# Point mutations in a minibinder against a nickel uptake protein from Maioricimonas rarisocia

The target was a Maioricimonas rarisocia sequence annotated as a nickel uptake substrate-specific transmembrane region, possibly a single domain of the full protein. Its binding site was a surface of β-strands bearing tyrosine, glutamine and leucine side chains, bordered by loops with prolines and charged residues.

Target sequence: MRYRTMRSVCFSLLSGGLLAAALGCGGSEGPERADIYGTMTYEGKPVAYAQLQYTPDADQGHSGPQTLLYVRDGHFDSKGKGPTIGPHVLKVYAYDGVSTELEPEGKMLMPEYVETVDIEEGRYEIDYTFPRESNG

Starting minibinder, 65 residues: SRRTQMSQIVYLAEQDPTVESLDRYLDRLEALFAAMPPEENKALYPYQDIVFSLAFRAEAREAAA

In silico complex, binder last:
């Protein structure tokens, strides 16, 4: 590969080129968001329906919008719309999927689960195994 | 005002609670976050919570149907 270094157009971005790197390499991440996917189980079984609520942890100096993800049949994928990078309080509401007229999601499998988490950049897998002790 | 815009989005979400429409209303609320100073975030969270609850219930109804 004899000309990988001949990108003078890319080097015309004088402000460190990293704003252009955000355009070229990470232009889709502002405000910097993770892209997370994975599974959720309760007592070894896939969770039929759940909400994953990520709220920026203001007590740790983080701010921004909440990110709310759906778990369906034990799977979720934020598809590029994950939580912002930084510390969050995670709340989980998991349901058994046994529908009624008033509760199409069914009944809660467990009390609200709360965890303080640090969200790191990139696309990666997180698998939630319940029950477990809240630690947030 | 920003609260008026958020209240209007919540109202529209309550009138048209389909999976597709609620997803769009959530995107509009998030755009308001992007346009606001960080000190306003706590005032916005209840609006997200309301519309997300509507959206989650709508998804569950479609799956159960």
């Amino acid at each position: 590969m004899r000309y990988r270094t001949m990108r003078s157009v890319c080097f015309s971005l004088l402000s460190g080129g990293l704003l252009a790197a955000a355009l070229g390499c990470g232009g889709s991440e502002g405000p910097e968001r993770a892209d997370i996917y994975g599974t959720m189980t309760y007592e070894g079984k896939p969770v039929a329906y759940a909400q994953l609520q990520y709220t920026p942890d203001a007590d740790q100096g983080h701010s921004g919008p909440q990110t709310l993800l759906y778990v369906r049949d034990g799977h979720f994928d934020s598809k590029g719309k994950g939580p912002t990078i930084g510390p969050h309080v995670l709340k989980v509401y998991a349901y058994d999927g046994v529908s009624t007229e008033l509760e199409p999601e069914g009944k809660m499998l467990m009390p609200e689960y709360v965890e303080t988490v640090d969200i790191e950049e990139g696309r990666y897998e997180i698998d939630y195994t319940f029950p477990r002790e809240s630690n947030g | 005002s920003r609260r008026t815009q958020m209240s209007q989005i919540v109202y529209l979400a309550e009138q048209d609670p389909t999976v597709e429409s609620l997803d769009r209303y959530l995107d509009r609320l998030e755009a308001l976050f992007a346009a606001m100073p960080p000190e306003e975030n706590k005032a916005l969270y209840p609006y997200q919570d309301i519309v997300f609850s509507l959206a989650f219930r709508a998804e569950a109804r479609e799956a159960a149907a």

The starting binder lay across this site mainly through helix 3, which ran from the target's Gly64–Gln66 loop, over Leu68 and Tyr70, to Tyr49 and the loop containing Pro104 and Glu105. Helix 2 added contacts with target Arg33, Gly64, Pro65 and Lys81.

Each trial introduced one mutation into the template, meaning the best design up to that point, and was judged against it. All structures and outcomes were computational predictions, untested by experiment.

## Trial 1: Ala63 to Leu

Binder Ala63, near the end of helix 3, rested against target Tyr49. With leucine in its place, predicted affinity fell, and the template was retained. Leu63 touched target Arg72 as well as Tyr49, while binder Arg57 lost its packing against target Pro104. In this template, accommodating the larger side chain may have disturbed the helix's fit.

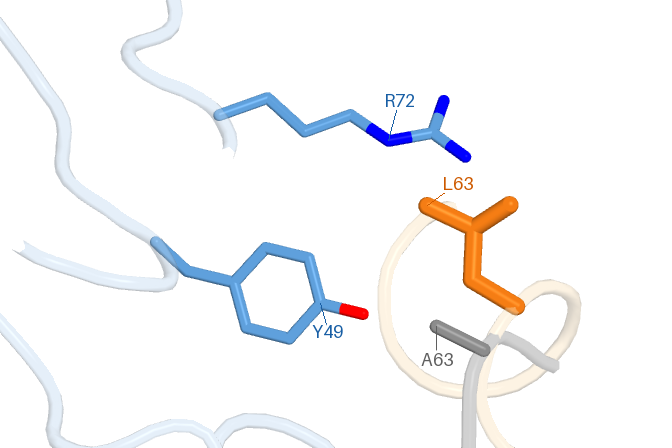
Binder Ala63 (gray) to Leu (orange), with target Tyr49 and Arg72 in blue. Dashes in these pictures mark polar contacts in a single prediction; the description keeps to bonds found in a majority of the models.

## Trial 2: Phe52 to Leu

In the middle of helix 3, binder Phe52 lay on the target strand residue Leu68. The predicted effect of leucine was strongly negative, and it was discarded. No reliable binding pose emerged. Leucine is also hydrophobic, so the size or flat shape of the ring probably mattered.

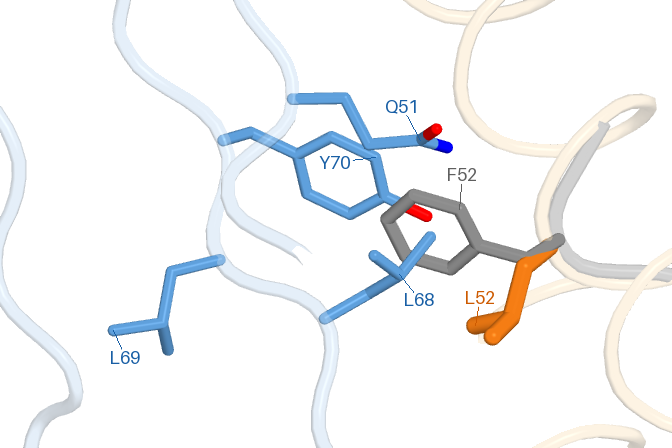
Binder Phe52 to Leu, with target Gln51, Leu68, Leu69 and Tyr70.

## Trial 3: Ala63 to Ile

Binder Ala63, whose methyl group met target Tyr49, was replaced by β-branched isoleucine. The variant was inferior by the score and was dropped. Ile63 reached target Tyr49 and Arg72, but the distant salt bridge between binder Asp27 and target Lys81 disappeared. Added bulk may again have altered how the binder sat.

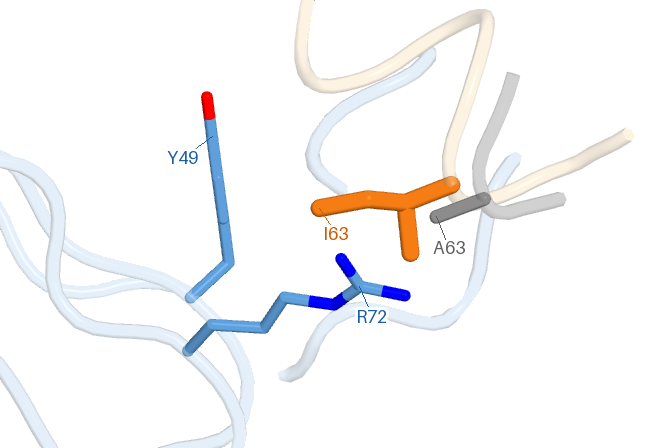
Binder Ala63 to Ile, beside target Tyr49 and Arg72.

## Trial 4: Ala63 to Val

Valine was a smaller enlargement of binder Ala63 against target Tyr49. It was predicted to diminish binding, so alanine stayed. Val63 still met Tyr49 and found no new partner. The contacts did not explain the decline, although valine, like isoleucine, favors helices less than alanine does.

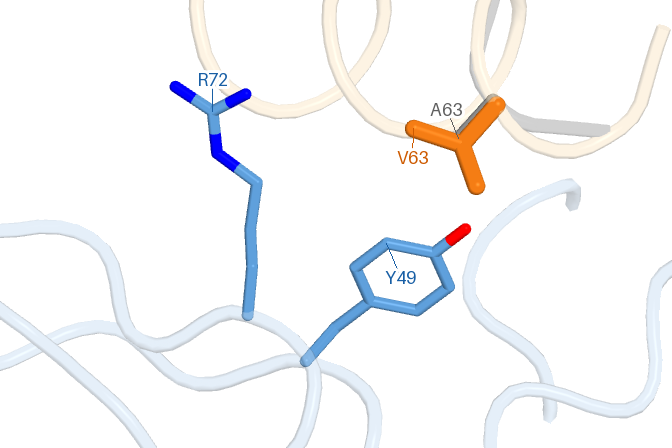
Binder Ala63 to Val, beside target Tyr49 and Arg72.

## Trial 5: Ala55 to Leu

Binder Ala55, in helix 3, only grazed target Tyr70. Predicted affinity fell sharply with leucine, and the mutation was rejected. The complex could no longer be modelled with confidence. Despite its slight contact, alanine may have occupied a space too narrow for a larger residue.

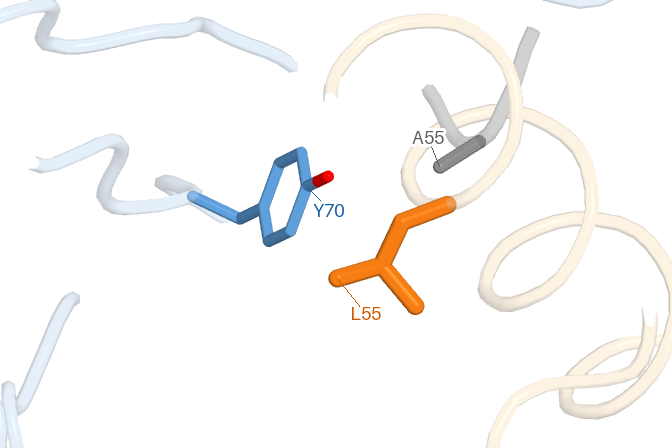
Binder Ala55 to Leu, with target Tyr70.

## Trial 6: Ala60 to Gly

Glycine removed the methyl group that binder Ala60, in helix 3, placed against target Pro104 and Glu105. The predicted effect was negative, leaving the template unchanged.

The backbone at binder positions 60 and 56 now hydrogen-bonded to target Tyr49, and that at 55 to target Tyr70. However, the methyl's packing was gone, as were the contacts of binder Asn41, Tyr45 and Arg57 with target Gly64, Pro65 and Leu102, respectively. Lost packing and a more flexible helix probably outweighed the new bonds.

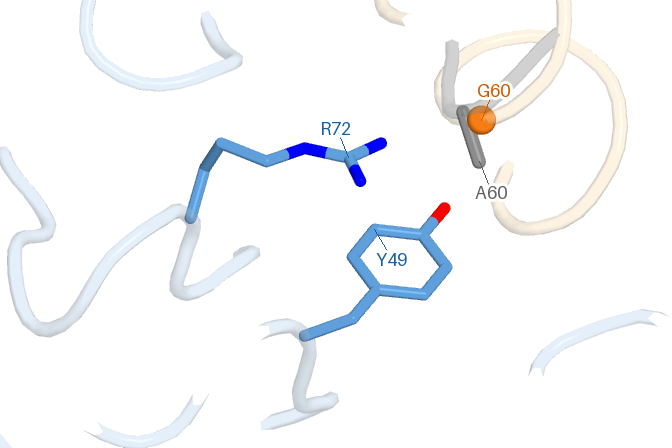
Binder Ala60 to Gly, with the previous binder overlaid on the new pose near target Tyr49 and Arg72.

## Trial 7: Glu59 to Arg

Binder Glu59, in helix 3, lay against target Tyr70 and formed a salt bridge with target Arg72. Reversing its charge with arginine was predicted to boost binding, and this variant became the template.

Arg59 both packed against Tyr70 and hydrogen-bonded to it, and binder Phe52 gained contact with target Gln53. The bridge to Arg72 was lost, along with binder Asp27's bridge to target Lys81 and binder Arg57's packing against target Glu105. A long side chain with a hydrogen-bonding tip may have suited the tyrosine well enough to offset these losses.

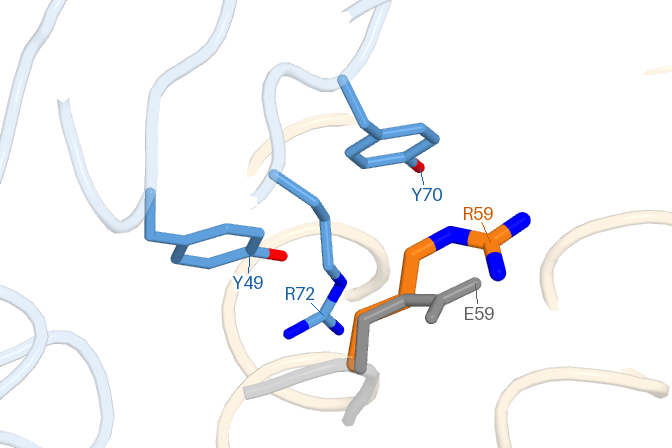
Binder Glu59 to Arg, with target Tyr49, Tyr70 and Arg72.

## Trial 8: Pro38 to Ala

At the start of helix 3, binder Pro38 made marginal contact with target Ser63. Alanine left predicted affinity essentially unchanged and was not adopted. Ala38 likewise only brushed Ser63, while binder Arg57 regained packing against target Glu105. Position 38 seemed too peripheral for this exchange to matter.

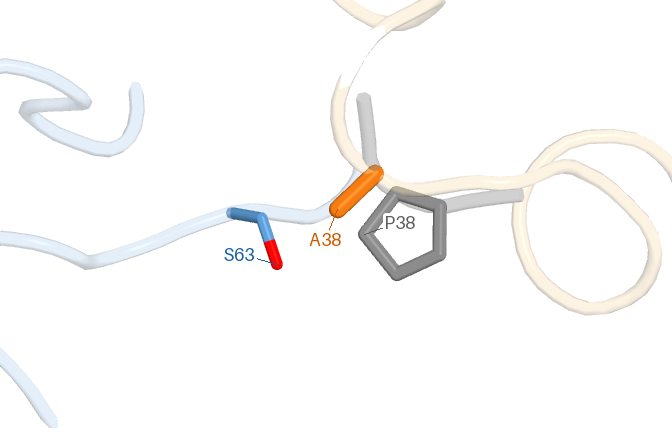
Binder Pro38 to Ala, near target Ser63.

## Trial 9: Gln48 to Glu

Binder Gln48, in helix 3, contacted target Pro65 and Gln66 and hydrogen-bonded to the Gln66 backbone. Glutamate proved inferior by the score and was set aside. Glu48 retained only the packing against Gln66. Although similar in shape, a carboxylate cannot donate a hydrogen bond as an amide can, which likely explained the loss.

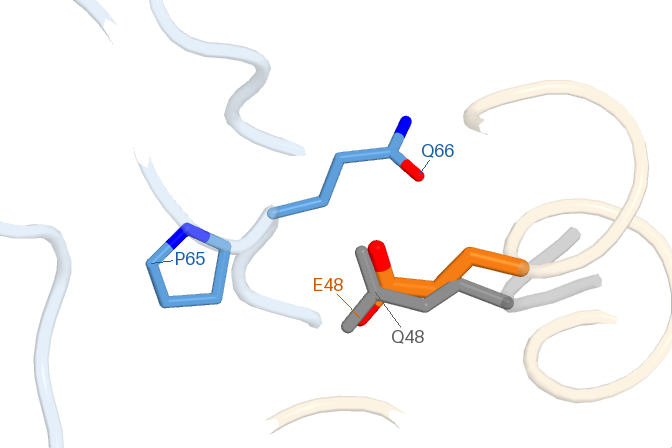
Binder Gln48 to Glu, with target Pro65 and Gln66.

## Trial 10: Arg59 to Leu

Leucine replaced binder Arg59, which engaged target Tyr70 through packing and a hydrogen bond. Predicted affinity fell, and arginine was kept. Leu59 still lay against the tyrosine but could not form the bond, suggesting that hydrophobic contact alone did not reproduce arginine's contribution.

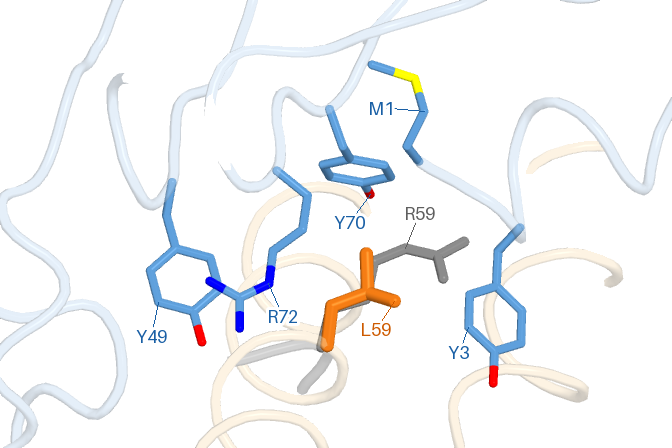
Binder Arg59 to Leu, with target Met1, Tyr3, Tyr49, Tyr70 and Arg72.

## Trial 11: Phe52 to Tyr

Tyrosine added a hydroxyl to binder Phe52, which now sat among target Gln53, Gln66, Thr67 and Leu68. This was predicted to diminish binding greatly, and the template stood. Tyr52 contacted only Leu68, while binder Phe33 and Gln48 lost contact with target Gly64 and Pro65, respectively. The ring's position apparently offered the hydroxyl too little room or no suitable partner.

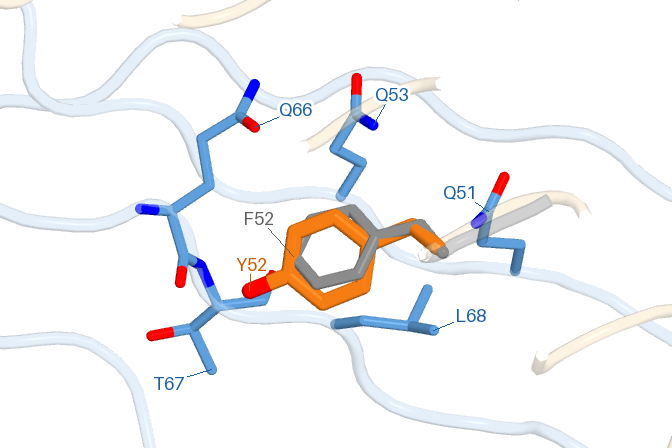
Binder Phe52 to Tyr, with target Gln51, Gln53, Gln66, Thr67 and Leu68.

## Trial 12: Arg57 to Asn

From helix 3, binder Arg57 hydrogen-bonded to the backbone of target Leu102, leaned on Pro104 and formed a salt bridge with Glu105. Asparagine had a negative predicted effect and was not retained. Only a faint contact with Glu105 remained. The short, neutral side chain presumably could neither span the gap to this loop nor complement its charge.

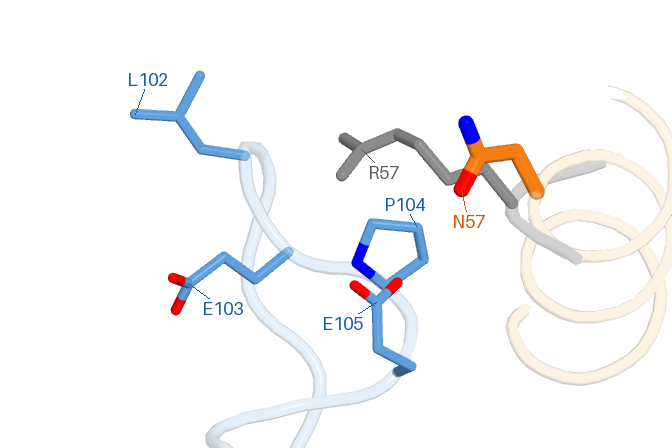
Binder Arg57 to Asn, with target Leu102, Glu103, Pro104 and Glu105.

## Trial 13: Glu30 to Asp

Binder Glu30, in helix 2, formed a salt bridge with target Arg33 and touched target Pro65. Predicted affinity rose with aspartate, which joined Arg59 in the template. Asp30 made the same contacts, so these did not account for the gain. Possibly the shorter side chain gave up less freedom in forming the bridge.

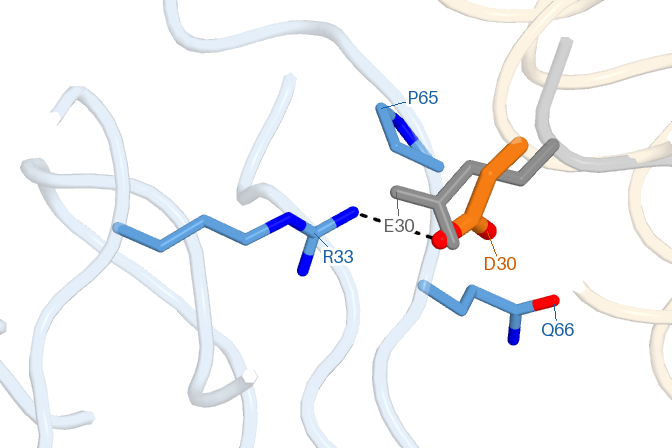
Binder Glu30 to Asp, with target Arg33, Pro65 and Gln66.

## Trial 14: Ala63 to Leu

Binder Ala63, still against target Tyr49, was changed to leucine in the template carrying Asp30 and Arg59. The variant was superior by the score and became the new template.

Leu63 contacted target Tyr49 and Arg72, as in trial 1, but this time binder Lys42 gained packing against target Ala58 and a salt bridge with target Asp59. With binder Glu59 gone, Arg72 may have been freer to accommodate leucine. Both positions 30 and 59 had changed since trial 1, however, so neither alone could be credited with the reversal.

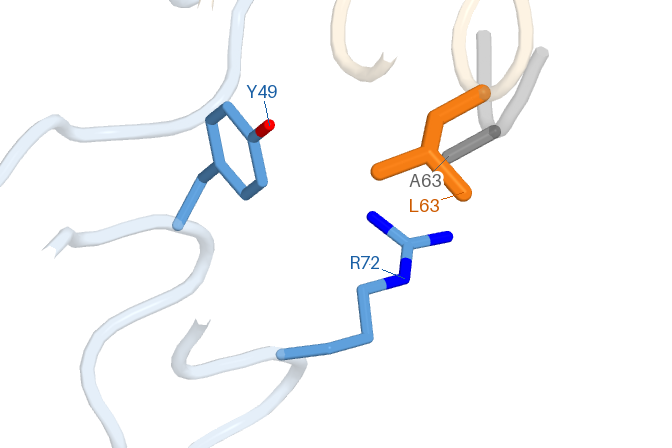
Binder Ala63 to Leu, with target Tyr49 and Arg72.

## Trial 15: Asp49 to Gln

Binder Asp49, in helix 3, hydrogen-bonded to target Gln66. Glutamine was predicted to diminish binding and was discarded.

Gln49 bonded to target Gln53 and Gln66 and packed against the latter, while binder Tyr45 and Gln48 gained contact with target Pro65. Meanwhile, binder Lys42 lost its bridge to target Asp59, and Tyr45 left target Pro56. These losses may have cost more than the new local contacts supplied.

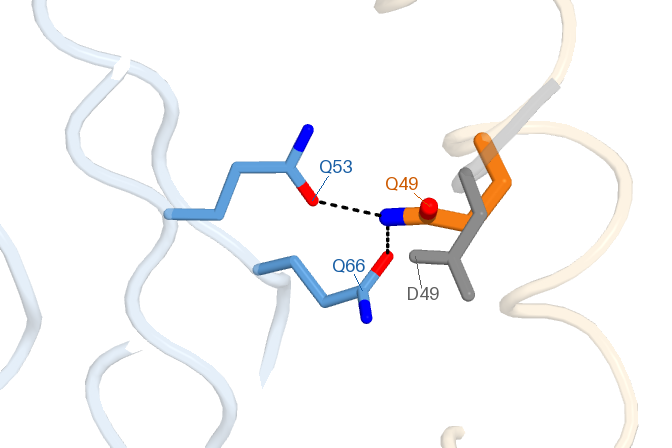
Binder Asp49 to Gln, with target Gln53 and Gln66.

## Trial 16: Phe52 to Leu

Leucine was substituted in the updated template, where binder Phe52 contacted target Gln53, Gln66, Thr67 and Leu68. Predicted affinity fell steeply, and phenylalanine remained. As in trial 2, no dependable pose was obtained. Together with the tyrosine result, this suggested a close fit around an unsubstituted aromatic ring.

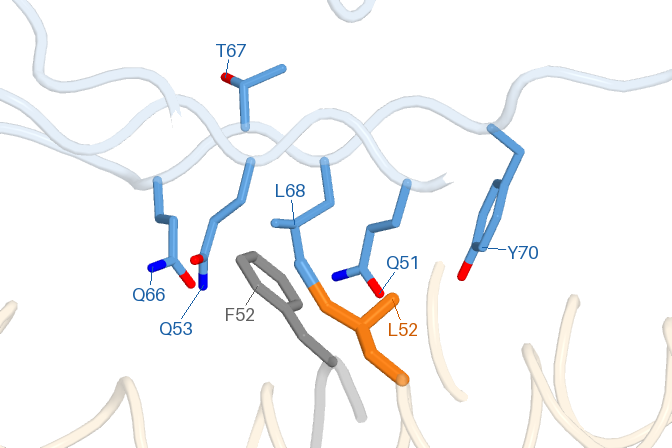
Binder Phe52 to Leu, with target Gln51, Gln53, Gln66, Thr67, Leu68 and Tyr70.

## Trial 17: Phe56 to Met

Binder Phe56, in helix 3, nestled among target Tyr49, Ala50, Gln51, Tyr70, Tyr95 and Glu105, with its backbone hydrogen-bonded to Tyr49. The methionine variant was far inferior by the score and was rejected.

Met56 touched only Gln51. Binder Lys42 lost target Ala58 and Asp59, and binder Tyr45 lost target Pro56. New contacts from binder Asp27 to target Lys81, and from binder Gln48 to target Pro65 and Gln66, did not compensate. A slender, flexible chain probably could not fill this tyrosine-lined space.

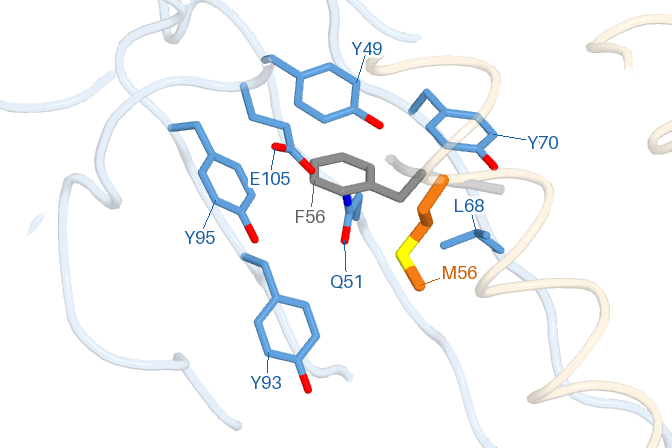
Binder Phe56 to Met, with target Tyr49, Gln51, Leu68, Tyr70, Tyr93, Tyr95 and Glu105.

## Trial 18: Phe56 to Ile

Isoleucine replaced the ring of binder Phe56 amid target Tyr49, Tyr70, Tyr95 and their neighbors. The predicted effect was negative, and the template was kept.

The pose shifted, placing Ile56 against target Gln51 and Leu68. Binder Asp23 and Asp27 formed bridges to target Lys81, and binder Tyr45 moved from target Pro56 to Pro65, while binder Asp30 lost Pro65 and binder Lys42 lost its bridge to target Asp59. Like methionine, isoleucine seemed unable to replace the aromatic packing, although the rearrangement may have softened the penalty.

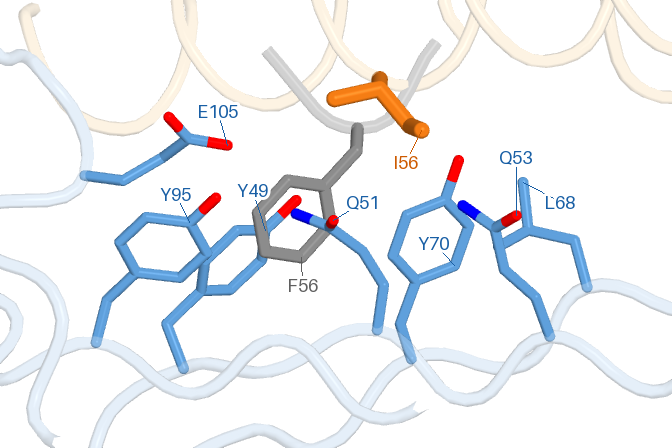
Binder Phe56 to Ile, with target Tyr49, Gln51, Gln53, Leu68, Tyr70, Tyr95 and Glu105.

## Trial 19: Gln48 to Tyr

Binder Gln48 lay against target Gln66 and hydrogen-bonded to its backbone. Tyrosine was predicted to diminish binding severely and was not adopted. Tyr48 contacted target Pro65 and Gln66 without that bond, and binder Asn41 lost its packing against target Gly64. As with glutamate, the missing bond was a likely cause, perhaps compounded here by the ring's bulk.

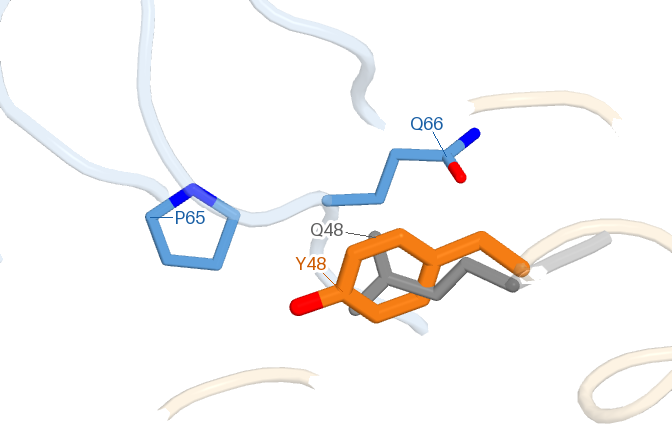
Binder Gln48 to Tyr, with target Pro65 and Gln66.

## The design with Glu30 to Asp, Glu59 to Arg and Ala63 to Leu

The best design overall was that of trial 14. It was far superior to the starting binder by the score, and its interface was predicted with confidence.

Final sequence: SRRTQMSQIVYLAEQDPTVESLDRYLDRLDALFAAMPPEENKALYPYQDIVFSLAFRARARELAA

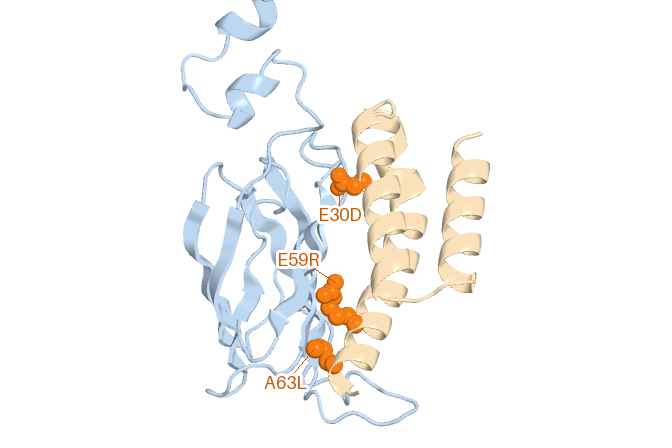
The final complex, with the target pale blue, the binder pale orange and the changed binder side chains Asp30, Arg59 and Leu63 as orange spheres.

## What the predictions favored

Above all, the predictions favored phenylalanine at binder positions 52 and 56, the first over target Gln53 and Leu68, the second among target Tyr49, Tyr70 and Tyr95. The nonaromatic replacements tested were disfavored, as was tyrosine at 52. Nearby, alanine was preferred to leucine at binder position 55 and to glycine at 60, suggesting a need for small, helix-forming residues there.

Around this core, the predictions favored polar binder residues of suitable reach: Gln48 for the backbone of target Gln66, Asp49 for that same residue, Arg57 for target Glu105 and Asp30 for target Arg33. An acid or a ring at 48, glutamine at 49 and a short neutral residue at 57 were changes to avoid. Arginine was the best residue tested at 59, against target Tyr70, although its hydrogen bond was absent from the final model. Binder Lys42 and Tyr45 also engaged the target but were never varied.

At the edge, binder Leu63 against target Tyr49 and Arg72 was favored only in the template carrying Asp30 and Arg59. Extra contacts alone did not ensure higher predicted affinity, and the favored designs all preserved the two phenylalanines and the polar residues that met the neighboring target loops.